# Shaping an antibody Fv against a PaaD-like protein

A loop tryptophan, with a helix proline close by, is the most distinctive residue of this site. The target is a PaaD-like protein (DUF59) from Acidobacteriaceae, involved in Fe-S cluster assembly.

Target sequence: MPLTEAEIRDALRDVYDPELPVNIVDLGLVYKVDLAADPDAPGLVPKQKVIIDLTLTTPGCPSHAQITEQIRNRLAGLQEVSTTEVNLVWEPKWSPARISLEAQQKLGIA

Starting Fv: VH: QITLKESGPTLVKPTQTLTLTCTFSGFSLSSSSDGISWIRQPPGKALEWLASIYEDVTFVNNPSLKSRLTVTKDTSKNQVVLTMTNMDPVDTATYYCARLKRILRILVVFAIWGQGTLVTVSS VL: DIQMTQSPSSLSTSVGDRVTITCRASQDLSWAVAWYQQKPGKAPKLLIYARNKLQSGVASRFSGSGSGTDFTFTISSLQPEDVATYFCQQAVGPDITFGQGTKLEIK

All structures and binding effects here are computed estimates that still need experimental testing. Numbering is sequential along each chain. Antibody residues are marked heavy or light, and all others belong to the target. Each candidate is made from, and compared with, the best design so far, called the reference.

At the start, CDR-H2 lies against T58 and P59, while CDR-H3 reaches E19, L20, W94 and I109. CDR-L1 and CDR-L3 mainly cover K93 to A97.

## 1. Heavy R102Y/R105N and light P94I

Heavy R102Y/R105N with light P94I ranks lower than the starting design. In the reference, heavy R105 rests against E19, heavy R102 grazes T58, and light P94 meets P59. The replacements remove positive charge from CDR-H3 and a rigid proline from CDR-L3. The candidate cannot be placed reliably on the target, so contacts do not explain the result.

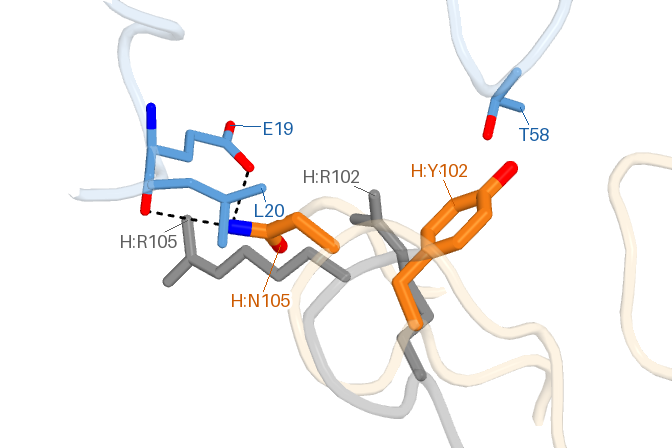
Heavy R105N/R102Y near E19, L20 and T58, with old side chains gray, new ones orange and target residues blue. These views use one predicted model apiece and draw its polar contacts as dashes; the text follows the consensus of the predictions, so the two can differ.

## 2. Heavy R102G and light S30N

Pairing heavy R102G with light S30N is predicted to impair binding. Light S30, in CDR-L1, originally lies against P96 and A97. Asparagine might crowd that spot, or glycine might loosen CDR-H3, but the modelled pose is too uncertain to tell.

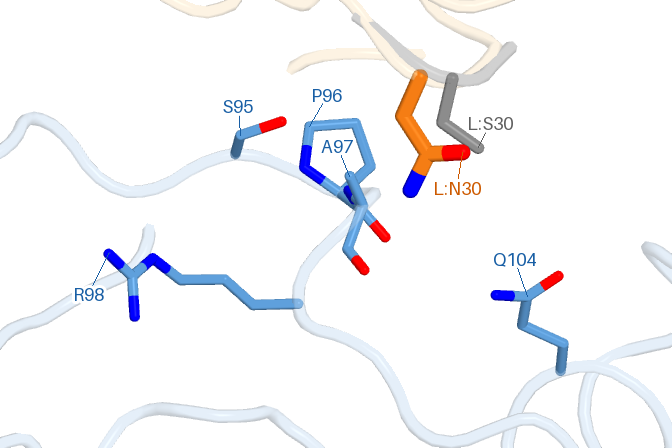
Light S30N, laid onto the reference pose, near P96, A97 and Q104.

## 3. Heavy E55M and light W31F/V92A

With heavy E55M and light W31F/V92A, predicted affinity increases, and this candidate becomes the reference. In CDR-H2, heavy E55 only brushes C61, whereas the uncharged methionine settles against T58, which heavy Y54 leaves. Light F31 keeps the tryptophan's contacts with P96 and I109 and adds I99. Light A92 stays on P96 but gives up W94 and a backbone hydrogen bond to K93, while light D95 gains a salt bridge to that lysine. A better nonpolar fit is plausible, though no single replacement can be credited.

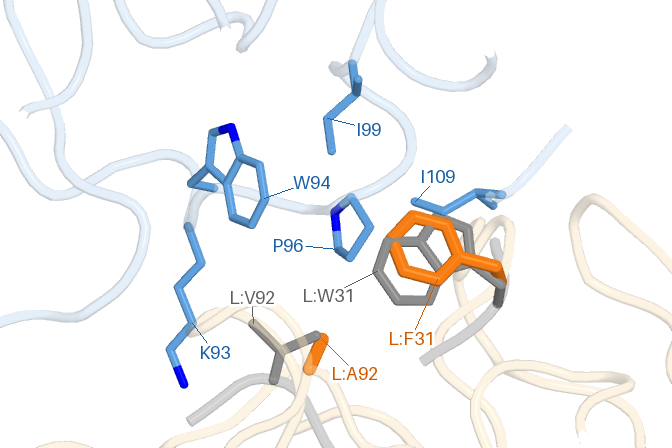
Light W31F/V92A with K93, W94, P96, I99 and I109.

## 4. Light S30A

Light S30A leaves predicted affinity about the same, and the reference stands. Serine and alanine both touch A97, suggesting that the hydroxyl contributes little here.

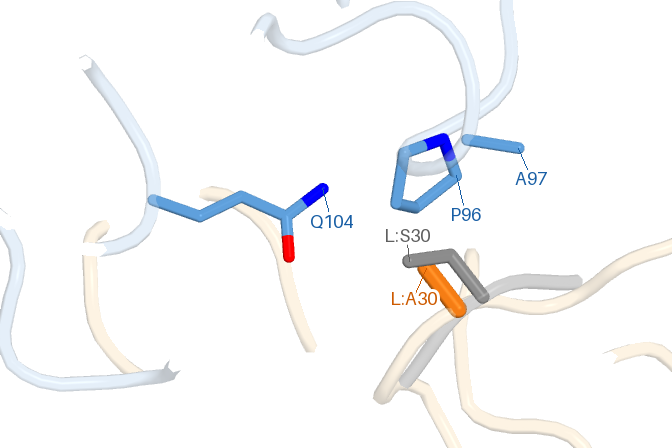
Light S30A beside P96, A97 and Q104.

## 5. Heavy D56N/I106M and light P94L

Heavy D56N/I106M with light P94L is expected to reduce affinity and is not kept. Heavy I106 contacts L20, W94 and P96; methionine retains W94 and reaches I99 but loses L20 and P96. Light L94 meets T58 instead of P59, and heavy M55 and F59 lose T58 as heavy R102 hydrogen-bonds to it. Heavy position 56 has no stable contact either way. A looser hydrophobic fit or the rearrangement around T58 could be responsible.

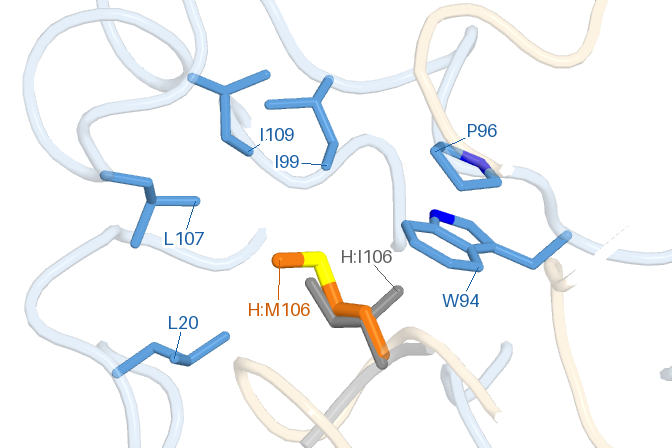
Heavy I106M among L20, W94, P96 and I99.

## 6. Heavy I106F

On its own, heavy I106F is predicted to improve binding, and it is carried forward. Phenylalanine keeps W94 and P96 and adds T57 and I99. It leaves L20 in this model, but heavy L104 picks that residue up. Heavy M55 also gains C61, and heavy R105 gains D17. The broad, rigid ring probably fills this largely hydrophobic patch better than isoleucine or flexible methionine.

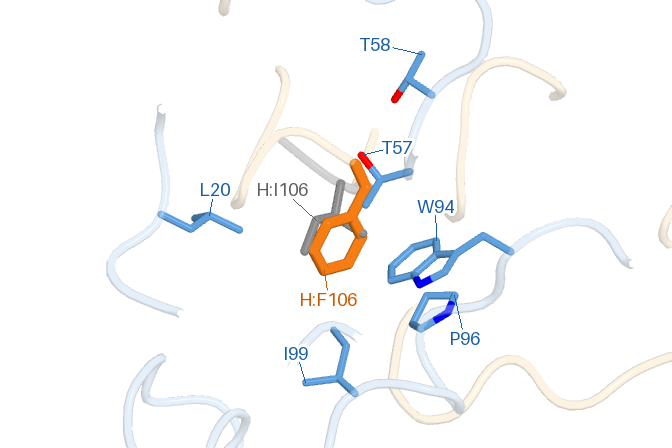
Heavy I106F with L20, T57, W94, P96 and I99.

## 7. Light S30F

Light S30F ranks lower, so serine stays. The ring preserves contact with P96 and A97 and extends to Q104 and I109. Meanwhile, heavy R105 loses its salt bridge to D17, and L20 passes from heavy L104 to heavy F106. Bulk here may shift how the Fv sits, costing more than the added surface returns.

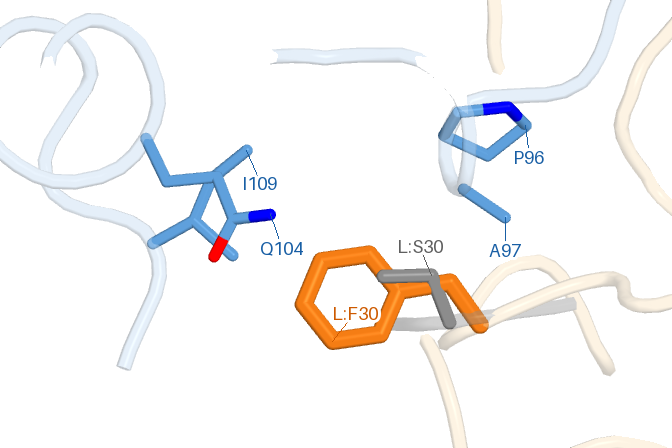
Light S30F near P96, A97, Q104 and I109.

## 8. Heavy R105W and light D28E

Predicted affinity decreases with heavy R105W and light D28E, and neither is retained. Heavy R105 forms salt bridges with D17 and E19, hydrogen-bonds to S63 and touches L20; tryptophan keeps only L20. Light D28 has a backbone hydrogen bond to S95 and rests on A97, but the longer glutamate merely skims them. Either loss could matter.

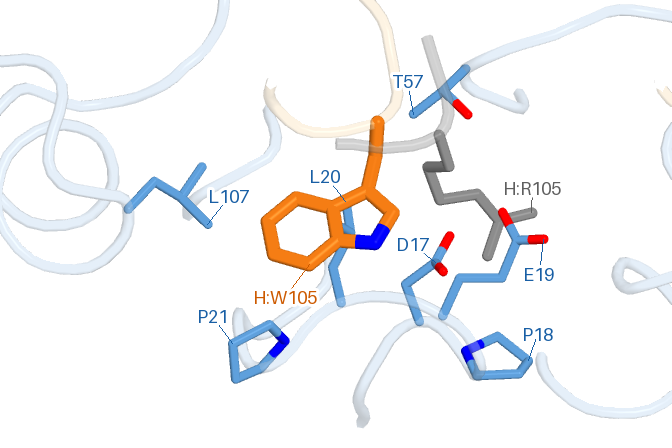
Heavy R105W near D17, E19 and L20.

## 9. Heavy F59V/R102Y

Heavy F59V/R102Y is predicted to impair binding, leaving the reference unchanged. The short valine cannot maintain the phenylalanine's contact with T58. Heavy Y102 now lies against T58, whereas the arginine only grazes E19. Heavy Y54 gains P59, but heavy M55 loses T58 and C61, and heavy R105 loses its hydrogen bond to S63. The new contacts apparently do not make up for these losses.

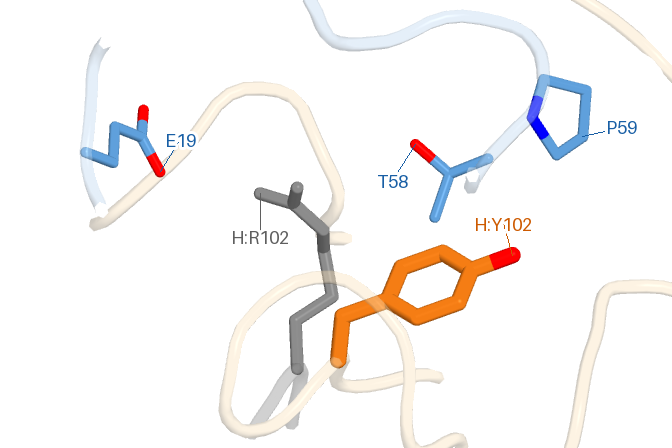
Heavy R102Y with E19, T58 and P59.

## 10. Light D28T/F31G/D95T

Light D28T/F31G/D95T ranks far lower and is discarded. Light T28 loses S95 and A97, and light T95 cannot form the salt bridge to K93. Light G31 makes a main-chain hydrogen bond with I109 but has no ring to cover P96, I99 and I109. CDR-H2 also loses contacts, although CDR-H3 gains some. The large drop plausibly reflects removing nonpolar and polar anchors together.

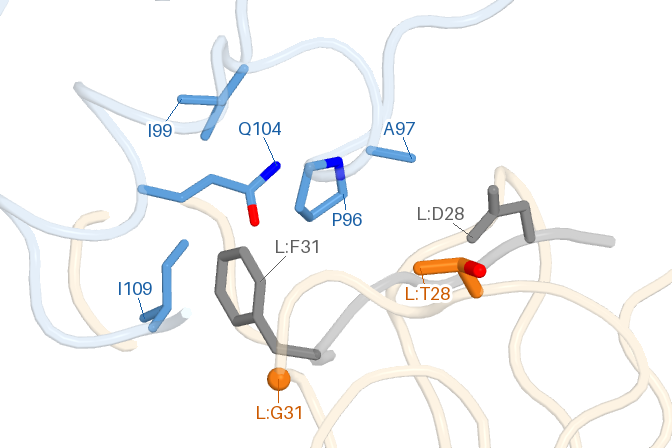
Light F31G/D28T near P96, A97, I99 and I109.

## 11. Heavy R105Y and light K53Q

Combining heavy R105Y with light K53Q is expected to reduce affinity, so the reference holds. Tyrosine lies against E19 and L20 but lacks the arginine's salt bridges and its bond to S63. In CDR-L2, light K53 donates a hydrogen bond to the G108 backbone, which the shorter glutamine does not maintain. The two effects cannot be separated.

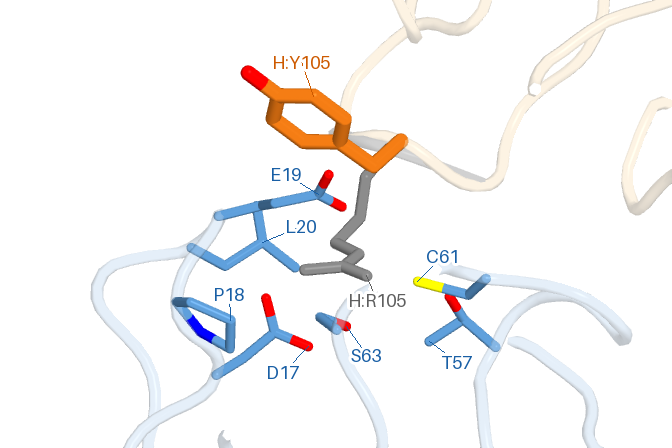
Heavy R105Y beside D17, E19, L20 and S63.

## 12. Heavy R105G and light G93H

Heavy R105G with light G93H ranks higher and becomes the reference. Glycine gives up the arginine's polar network and only brushes E19, T57 and T58, while heavy M55 and light P94 lose T58. Light H93 lies against target K93, where light G93 has no lasting contact. These contacts alone do not explain the gain. The histidine may supply it, or glycine may let CDR-H3 settle in a way larger residues prevent.

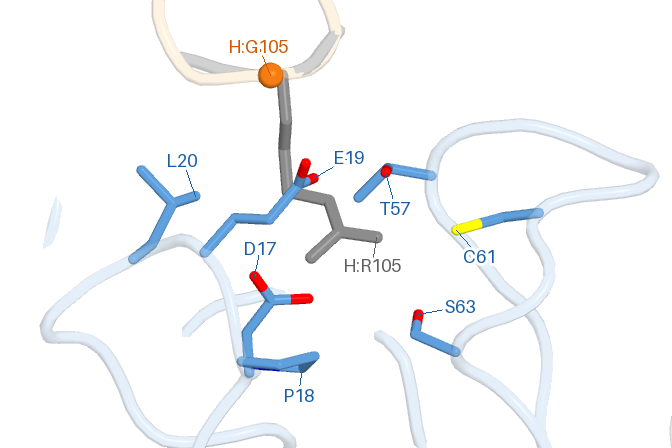
Heavy R105G near D17, E19, T57 and S63.

## 13. Heavy L104M and light A92L

For heavy L104M with light A92L, predicted affinity decreases, and the pair is dropped. Heavy L104 spans L20 and I109, but methionine holds only L20. Light L92 still touches P96, yet light F31 loses I99 and light K53 loses its bond to G108. With CDR-H2 contacts also shifting, the larger leucine may be nudging the Fv aside, though the methionine could equally be at fault.

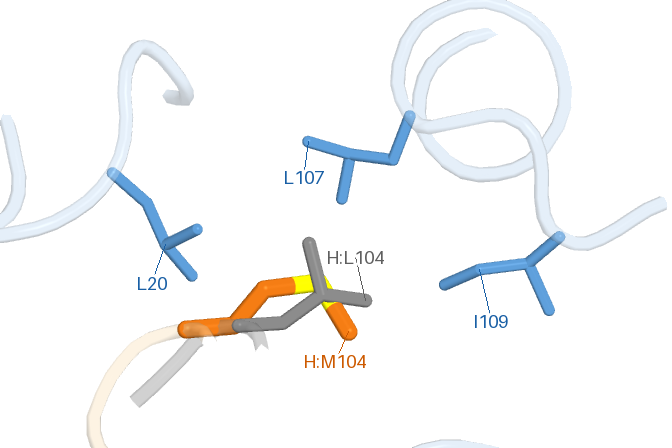
Heavy L104M with L20, L107 and I109.

## 14. Heavy S32K/D56N

Heavy S32K/D56N ranks about level with the reference and is not adopted. Heavy S32, in CDR-H1, only skims E19, and lysine finds no stable partner despite that nearby acid. Heavy position 56 remains unengaged, while heavy M55 regains T58. Both replaced positions appear peripheral.

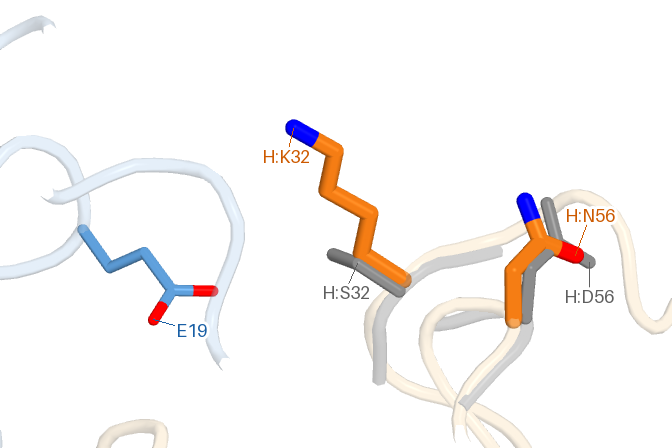
Heavy S32K/D56N shown with E19.

## 15. Heavy S32K and light R51A

Heavy S32K with light R51A is predicted to impair binding, and the reference stays. Heavy position 32 grazes E19 before and after. Light R51 hydrogen-bonds to the I109 backbone, which alanine's side chain cannot do; light F31 also loses I99, and heavy F106 loses T57. Since heavy S32K is tolerated in candidate 14, losing the arginine is the likelier cause.

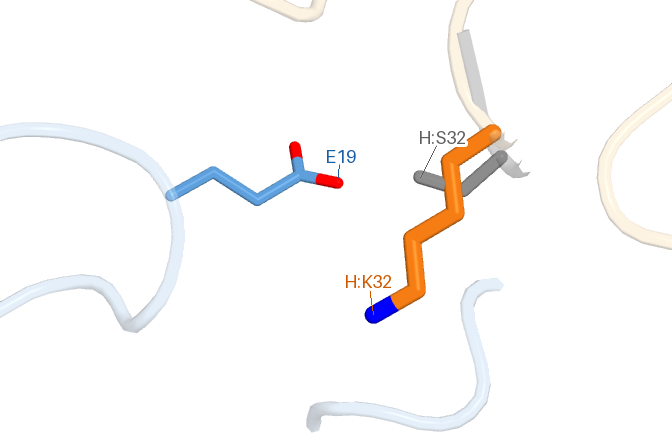
Heavy S32K shown with E19.

## The resulting design

Candidate 12 is the overall best, carrying heavy E55M/R105G/I106F and light W31F/V92A/G93H. It ranks far higher than the start. Its interface is modelled with moderate confidence and includes heavy M55 against P62 and a salt bridge from heavy R102 to E19.

Final Fv: VH: QITLKESGPTLVKPTQTLTLTCTFSGFSLSSSSDGISWIRQPPGKALEWLASIYMDVTFVNNPSLKSRLTVTKDTSKNQVVLTMTNMDPVDTATYYCARLKRILGFLVVFAIWGQGTLVTVSS VL: DIQMTQSPSSLSTSVGDRVTITCRASQDLSFAVAWYQQKPGKAPKLLIYARNKLQSGVASRFSGSGSGTDFTFTISSLQPEDVATYFCQQAAHPDITFGQGTKLEIK

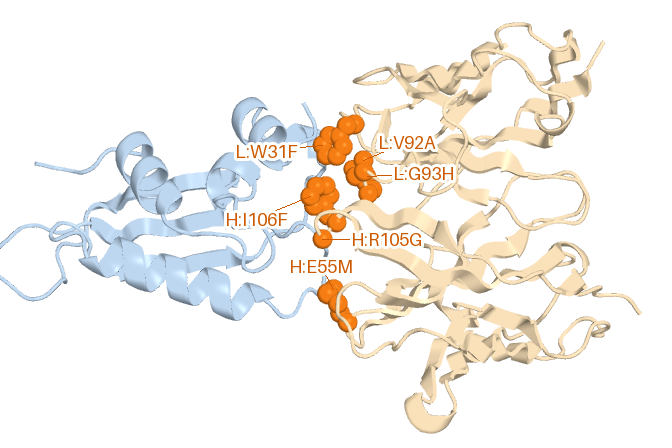
The whole final complex, with the target pale blue, the Fv pale orange and side chains that differ from the start as orange spheres.

## What this target wants

The predictions favor hydrophobic cover over L20, W94, P96, I99 and I109. Phenylalanine at heavy 106 has the clearest support, because it improves the ranking alone. Combined replacements also point to phenylalanine at light 31, leucine at heavy 104 and, against T58, phenylalanine at heavy 59.

Around this core, they favor hydrogen-bond donors at light R51 and K53 for the target's C-terminal backbone, an acid at light D95 for target K93, and keeping light D28 and heavy R102. Glycine at heavy 105 and histidine at light 93 are supported as a pair, and light 30 suits a small residue.

The predictions argue against bulk at light 30 and, most strongly, against stripping light D28, F31 and D95 together. Aromatics at heavy 105, leucine at light 92 and replacements of light P94 also look unfavorable, though each is tested only alongside other changes.